Client: My antibody Fv covers a largely helical surface of a DUF465 domain-containing protein from a Gammaproteobacteria bacterium. What does that surface offer?

Target sequence: MRCNPTGVQVINNPLTNEEIQALRKKLDQLRLEHRDLDDIIDHLIHSDYPDQLQLKRLKTRKLRLKDLIKQVESRLIPDLDA

Starting heavy (HC) and light (LC) variable domains: VH: QVQLVQSGAEVKKPGSSVKVSCKASGGPISSYVISWVRQAPGQGLEWMGWIKRGLDLLNYAQKFQGRVIITADESSNTAYMELNSLKSEDTAVYYCAKLMRYKGPSSSSSSSENEAIWGQGTMVTVSS VL: DIVLTQTPLSLPVSLGDQASISCRSSQSLVNSYGDTYLHWYLQKPGQSPKLLIYKVSNRASGVPDRFSGSGSGTDFTLKISRVEAEDLGVYFCSQEYSYQDITFGAGTKLELK

Modelled complex:
């Protein structure tokens, strides 16, 4: 099960145990990517000649990762009560 | 427990090129910032550049810009450093290193997974 | 480039001595968020560097508490309270203020008198 490429998540059916585990693994991966990206941005912004277009691209990707994390978290909330 | 294992020693002629490999285990290489550092005999450490394959980012030290090519292959979990137009002063041990991950402590894993880890080094000798 | 100057370059000791190694940076290593990316490594003969202290004062995993780091801005110190045989080797300071200028001190060789 995947979000479509436009970032709109299609949520139609209750999650199976396999889907829950896949989402939890994806969530862990997204959180690590977000933190790695944050770390890299913190170093690149202090370069003598920071590449402003590269930094803008990375900050935009960081925001997309945060949105994806929220989407995955929201899909897991009902199943965590089970 | 990330490990980085490098290719074996090489003897090269001046003007040639060398390509050193660095295979990661214990995690995917695309998740690391892989840095290359060399140490000439009896000398200090000199940074050459780094790659973050998962973000498609690459930086070269100014001294090596134009002579060094750093790549990574996710399918073999291996990073590479190629140094062109070799001279005798390029004789050194070449290390790959996973850089410190500063914002990783939210993991329940031990903090050692965030710590810098170095490969064993690859001696490259440039002589005629 | 940010230059790291280590003193002394050679430090002869007896086992059980205290040892102190200085690293001075050509510019402040404190970034705009208050982080200081100054690290210490130990390189034993024939081995690759091993991380000892990160961000001035934090011991890496498995590093004994006889090792301590301190300092601020441009002046940093590594101390060993009681030198053991396994501590012999070359100590390097390293900075990662930005990922476009990673540099190292020249090293301090800790060796037996």
């Amino acid at each position: 099960m995947r979000c479509n490429p436009t970032g709109v998540q299609v949520i139609n059916n209750p999650l199976t145990n396999e889907e829950i585990q896949a989402l939890r693994k994806k969530l862990d991966q997204l959180r690590l990517e977000h933190r790695d990206l944050d770390d890299i941005i913190d170093h690149l912004i202090h370069s003598d000649y920071p590449d402003q277009l590269q930094l803008k691209r990375l900050k935009t990707r960081k925001l997309r990762l945060k949105d994806l994390i929220k989407q995955v978290e929201s899909r897991l909330i009902p199943d965590l009560d089970a | 427990q990330v490990q980085l294992v490098q290719s074996g020693a090489e003897v090269k002629k001046p003007g040639s090129s060398v390509k050193v490999s660095c295979k990661a285990s214990g995690g995917p290489i695309s998740s690391y910032v892989i840095s290359w550092v060399r140490q000439a005999p009896g000398q200090g450490l000199e940074w050459m550049g780094w790659i973050k394959r998962g973000l498609d980012l690459l930086n070269y030290a100014q001294k090596f810009q134009g002579r060094v090519i750093i790549t990574a292959d996710e399918s073999s979990n291996t990073a590479y450093m190629e140094l062109n137009s070799l001279k005798s002063e390029d004789t050194a041990v070449y290390y790959c290193a996973k850089l410190m991950r500063y914002k990783g402590p939210s993991s329940s894993s031990s903090s050692s997974e965030n710590e810098a880890i170095w490969g064993q080094g690859t001696m490259v000798t440039v002589s005629s | 480039d940010i230059v790291l100057t280590q003193t002394p370059l050679s430090l002869p000791v007896s086992l059980g001595d205290q040892a102190s190694i200085s690293c001075r940076s050509s510019q402040s290593l404190v970034n705009s968020y208050g982080d200081t990316y100054l690290h210490w490594y130990l390189q034993k003969p024939g081995q690759s560097p091993k991380l000892l202290i990160y961000k001035v004062s934090n011991r890496a995993s498995g590093v004994p508490d006889r090792f301590s780091g301190s300092g601020s801005g441009t002046d940093f110190t590594l101390k060993i309270s009681r030198v053991e045989a396994e501590d012999l080797g070359v100590y390097f300071c390293s900075q990662e203020y930005s990922y476009q200028d990673i540099t190292f001190g020249a090293g301090t060789k800790l060796e037996l008198k």

Consultant: Numbering each chain sequentially, the target offers an acidic stretch at D36, D38, D39 and D42, hydrophobic L37, I40 and L58, histidines H43 and H46, and basic R61. HC lies mainly over the acidic and hydrophobic residues, LC around the histidines. Every structure and outcome here is computed by a prediction model, with no experimental confirmation.

Client: The first trial is HC L55Q + LC Q100T.

Consultant: Predicted binding is greatly reduced. HC L55 rests against the target's L37 and R61, and LC Q100 against its S47. The edits make the first polar and the second shorter, but the model cannot place the variant reliably, so its contacts are unknown.

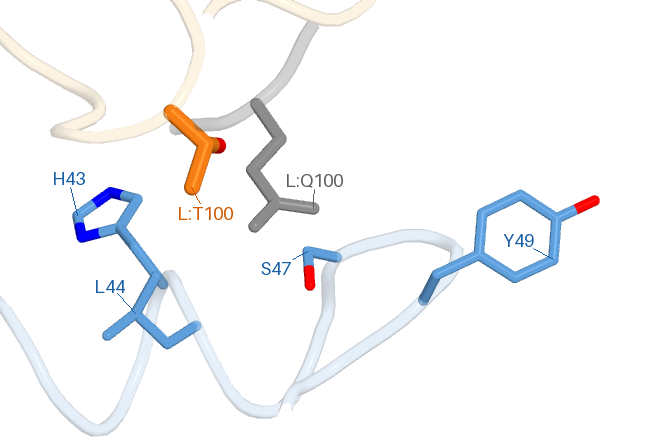
LC Q100T near target H43, L44, S47 and Y49, with the old side chain gray, the new one orange and the target blue. Only one of the repeated predictions is pictured each time, with dashes for its possible hydrogen bonds; the description keeps to bonds found in a majority of the models.

Client: What about HC L55Q + LC D35N?

Consultant: This is expected to be a much weaker binder than the start. LC D35 has no stable target contact, so suspicion falls on losing the leucine beside the target's L37 in this setting. The docking is too uncertain to confirm that.

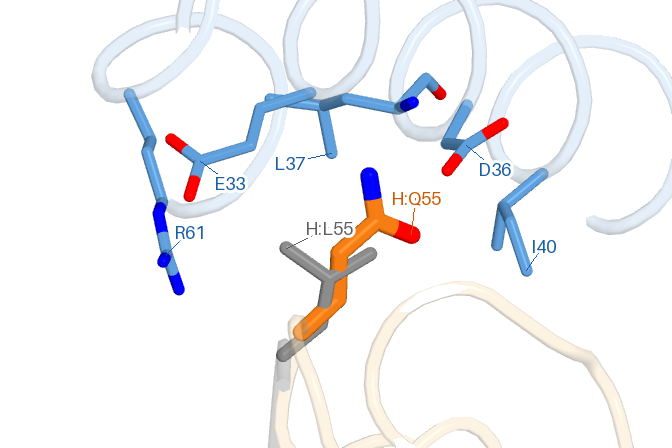
An overlay of HC L55Q near target E33, L37, I40 and R61.

Client: And HC K103Y + LC Q100R?

Consultant: It is inferior by the score. HC K103, in CDR-H3, forms salt bridges with the target's D38 and D42, which neutral tyrosine cannot do. That may be the cost, although LC Q100 also changes beside the target's S47 and no dependable structure emerges.

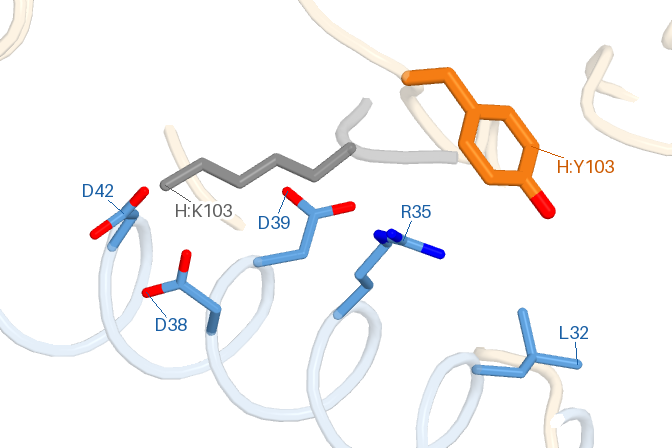
An overlay of HC K103Y near target D38, D39 and D42.

Client: How does HC L55Q + LC Y33K fare?

Consultant: Predicted binding falls sharply. LC Y33 lies against the target's D42 and H46. Lysine trades its ring for a positive charge, but the placement is too doubtful to show where that goes. HC L55Q recurs in the large drops so far, though never alone.

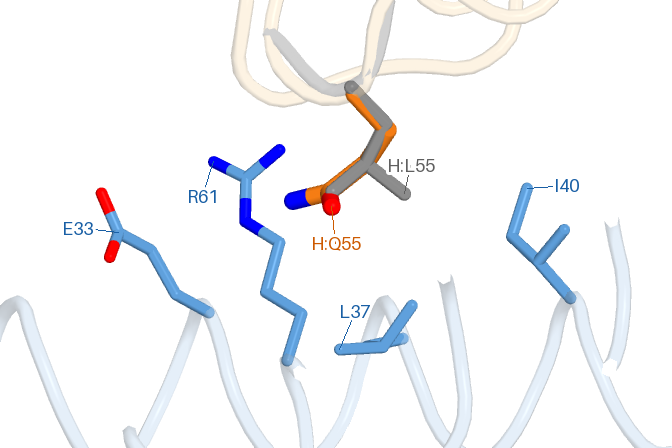
An overlay of HC L55Q near target E33, L37, I40 and R61.

Client: Next is LC S32E + LC S98T.

Consultant: The pair is far inferior by the score. Both serines meet the target's H46, LC S32 through a hydrogen bond. Larger side chains may crowd the histidine, and glutamate adds negative charge near an acidic helix. These are inferences, since the complex is poorly defined.

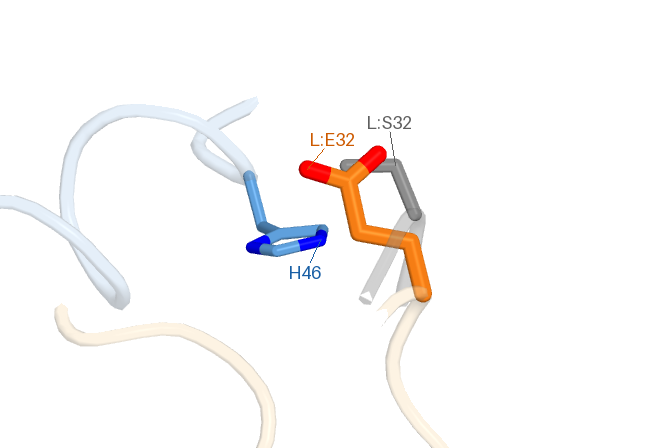
LC S32E beside target H46.

Client: What happens with HC Y102A + LC Y97F?

Consultant: Expect a much weaker binder. HC Y102 lies across the target's D39 and H43, and alanine removes that broad ring. LC Y97, against the target's H46, loses only its hydroxyl. The first loss seems more serious, but no trustworthy structure separates them.

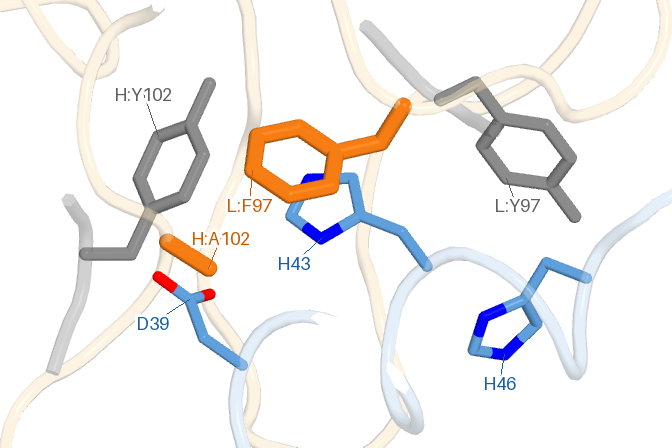
An overlay of HC Y102A + LC Y97F near target D39, H43 and H46.

Client: And HC G54S + HC R101K + LC Y97V?

Consultant: Predicted binding is much reduced, so the start remains the running best. HC G54 hydrogen-bonds through its backbone to the target's R61, HC R101 forms a salt bridge with its D36, and LC Y97 touches its H46. Lysine keeps the charge but lacks arginine's flat, branched tip, while valine removes a ring. With the binding mode unresolved, no single edit can be blamed.

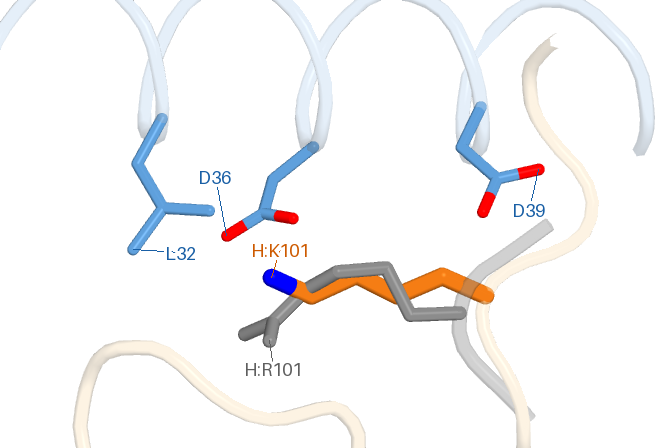
An overlay of HC R101K near target L32, D36 and D39.

Client: What of HC S106P + LC Y33K?

Consultant: Predicted binding is improved, and this becomes the running best. LC K33 keeps the tyrosine's contacts with the target's D42 and H46 and adds a salt bridge to D42. LC S32 gains backbone-involving hydrogen bonds with that histidine, while LC Y97 and Q100 lose contacts.

HC 106 only grazes the target's R35 before and after, though proline could stiffen CDR-H3. The charge pairing is a plausible explanation, but neither edit is isolated, and the same lysine fared poorly alongside HC L55Q.

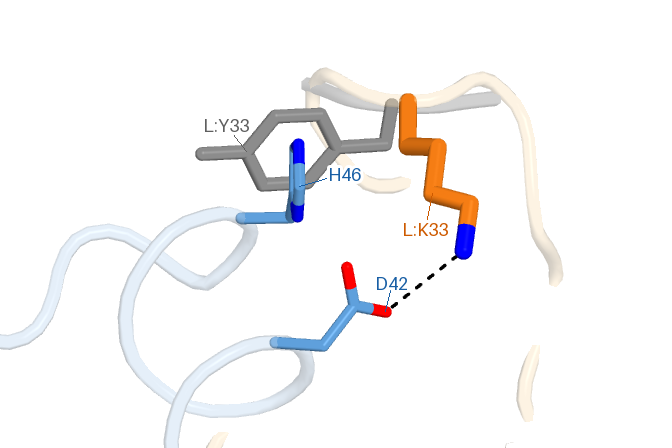
An overlay of LC Y33K near target D42 and H46.

Client: On that design, what does HC G54S + HC L55Q + LC D35N do?

Consultant: It is superior by the score, and all three edits carry forward. HC S54 and Q55 both hydrogen-bond to the target's E33, and HC K52 gains a salt bridge to it. The glutamine keeps leucine's contact with the target's L37 and also hydrogen-bonds to its R61. LC 35 still makes no lasting contact.

HC L55Q + LC D35N did badly on the starting design, so context matters. The neighboring serine, the edits already carried, or both may let glutamine join this polar network.

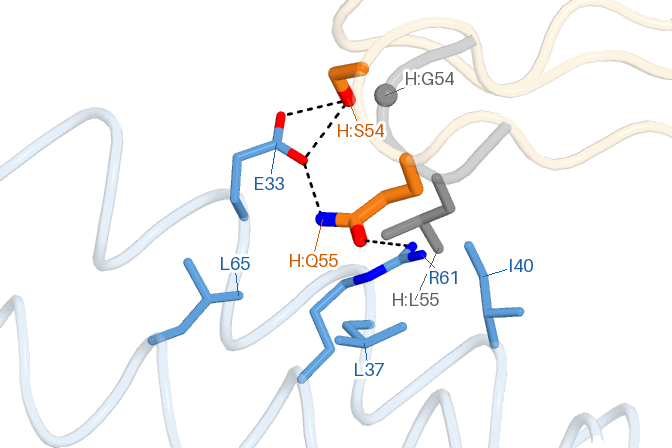
HC L55Q + HC G54S near target E33, L37 and R61.

Client: Next comes HC S31A + LC S32T + LC Y97S.

Consultant: This is expected to bind far more weakly than the running best. HC S31 only skims the target's E33 and D36. LC S32 hydrogen-bonds to its H46, and LC Y97 again leans on that residue. An added methyl and a lost ring may spoil the fit around the histidine, though the variant's position is uncertain.

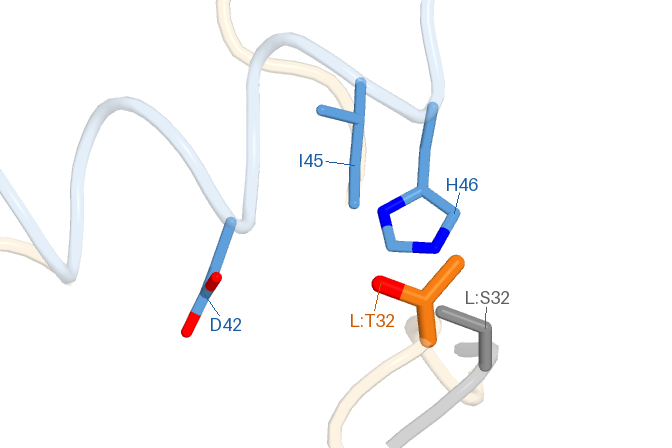
An overlay of LC S32T near target D42, I45 and H46.

Client: How about HC R101L + LC N31G?

Consultant: Predicted binding drops steeply. HC R101 lies along the target's L32 and forms a salt bridge with its D36, whereas leucine touches its H43 instead. LC G31 retains little of asparagine's contact with the target's H46.

The interface also shifts. HC Y102 leaves the target's D39 and H43, and LC K33 replaces HC K103 as the partner of its D38. The arginine may help hold CDR-H3 in register, although the LC edit could contribute.

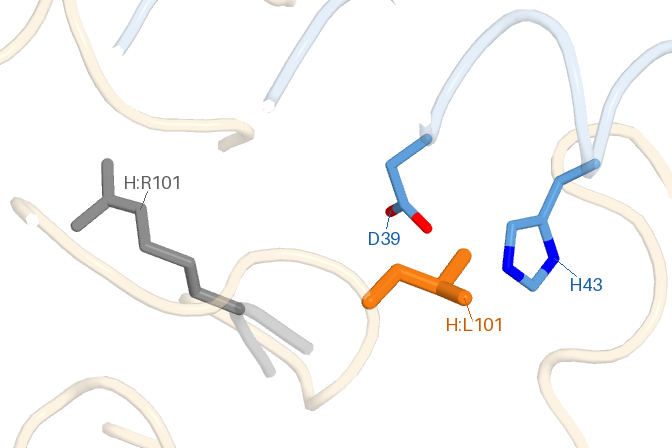
An overlay of HC R101L near target D39 and H43.

Client: And LC Y99S + LC Q100R?

Consultant: By the score, it is far inferior. In CDR-L3, Y99 covers the target's I40 and H43, while Q100 now touches its L44 and hydrogen-bonds to its S47. Serine cannot span the ring's area, and arginine may fit the glutamine's site poorly. The model offers no reliable replacement contacts.

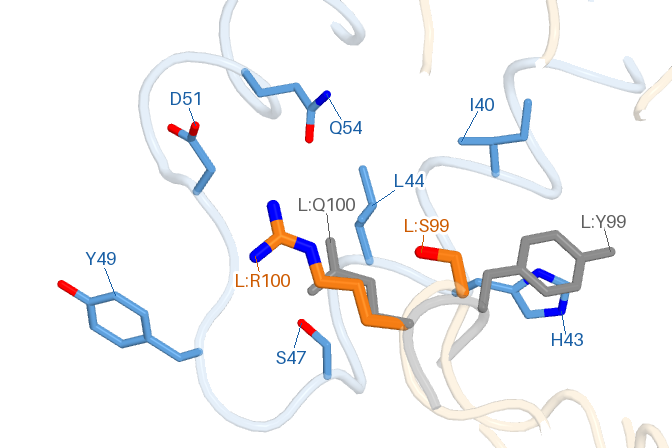
LC Q100R + LC Y99S near target I40, H43, L44 and S47.

Client: What follows from HC K52R + HC S54K?

Consultant: A much weaker binder is expected. HC K52 forms salt bridges with the target's E33 and D36, and HC S54 hydrogen-bonds to that glutamate. More positive charge sounds suitable, but both replacements are larger, and HC 54 is also near the target's R61. Crowding or repulsion is possible, though the arrangement is too uncertain to tell.

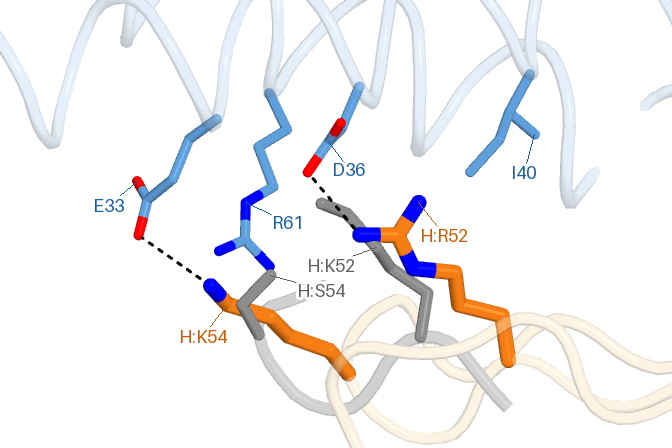
HC K52R + HC S54K near target E33, D36, I40 and R61.

Client: What about HC V33I + HC L57I?

Consultant: Predicted binding improves, making this the running best. In CDR-H1, valine at 33 by now only brushes the target's I40, and the longer isoleucine sits against it. HC I57 keeps leucine's contacts with the target's I40 and L58. LC S98 also reaches the target's S47, and LC Y99 hydrogen-bonds to its D39. A snugger hydrophobic fit is the likely reason, with credit belonging to the pair.

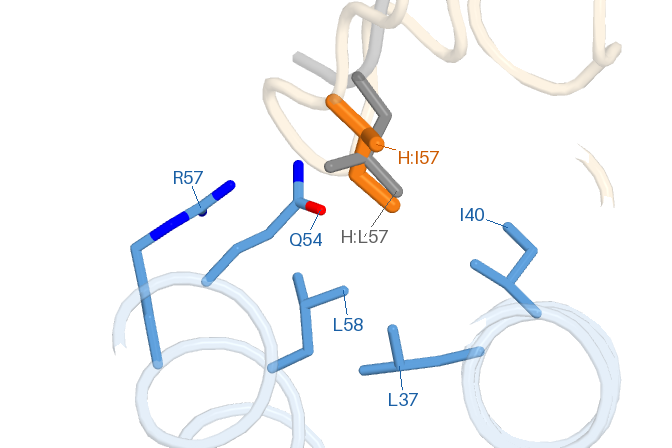
HC L57I near target L37, I40 and L58.

Client: And HC R101G + LC Q100Y?

Consultant: Predicted binding is heavily reduced. Glycine removes the side chain that pairs with the target's D36 and touches its L32. Tyrosine puts a bulky ring where glutamine meets the target's L44 and S47. Either could hurt, and the model settles on no clear complex.

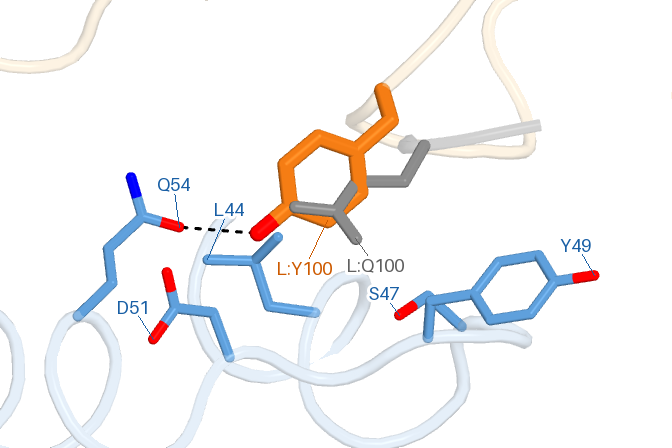
LC Q100Y near target L44, S47 and Y49.

Client: How does LC Y37E + LC Y99G compare?

Consultant: It is far inferior to the running best by the score. Both tyrosines lie against the target's H43, and LC Y99 also meets its I40 and D39. LC E37 holds no stable contact, and LC G99 makes only glancing ones. HC W50 gains contact with the target's I40, but HC R101 loses its salt bridge to D36. Removing both rings seems to unsettle even the HC side.

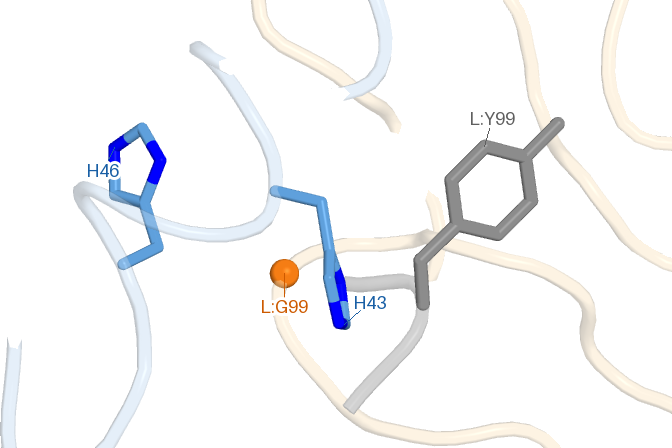
An overlay of LC Y99G near target H43 and H46.

Client: Which design is best overall?

Consultant: The one carrying HC V33I + G54S + L55Q + L57I + S106P and LC Y33K + D35N. It is expected to be a much stronger binder than the start, and its interface is modelled with confidence.

Its sequences are: VH: QVQLVQSGAEVKKPGSSVKVSCKASGGPISSYIISWVRQAPGQGLEWMGWIKRSQDILNYAQKFQGRVIITADESSNTAYMELNSLKSEDTAVYYCAKLMRYKGPPSSSSSSENEAIWGQGTMVTVSS VL: DIVLTQTPLSLPVSLGDQASISCRSSQSLVNSKGNTYLHWYLQKPGQSPKLLIYKVSNRASGVPDRFSGSGSGTDFTLKISRVEAEDLGVYFCSQEYSYQDITFGAGTKLELK

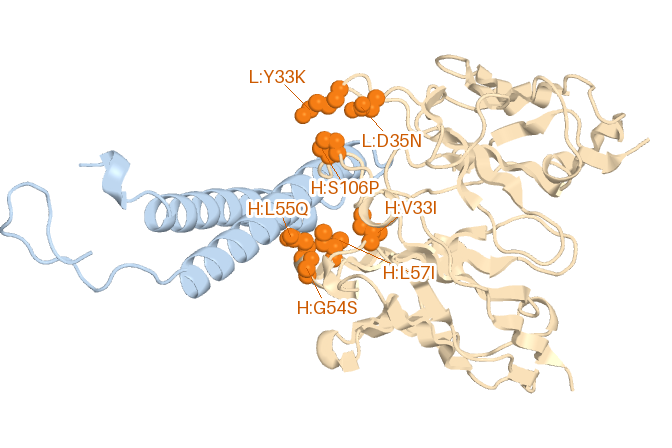
The whole final complex, with the target pale blue, the binder pale orange and side chains that differ from the start as orange spheres.

Client: So what does this target want from a binder?

Consultant: The predictions favor positive side chains along its acidic stretch: HC K52 for E33 and D36, HC R101 for D36, HC K103 for D38 and D42, and LC K33 for D42. They favor HC S54 and Q55 together as hydrogen-bonding partners for the target's E33 and R61, with HC D56 countering that arginine's charge.

The target's I40 suits branched hydrophobic residues at HC 33 and 57. Its H43 suits tyrosines at HC 102, LC 37 and LC 99, and its H46 suits small polar LC N31, S32 and S98 plus the ring of LC Y97. LC Q100 serves its L44 and S47.

Because edits always come in groups, the cautions are tentative. The predictions argue against replacing HC R101 or K103, stripping the rings around the histidines, enlarging LC S32, putting bulky positive residues at HC 52 and 54 together, or using HC Q55 without the edits that accompany it here.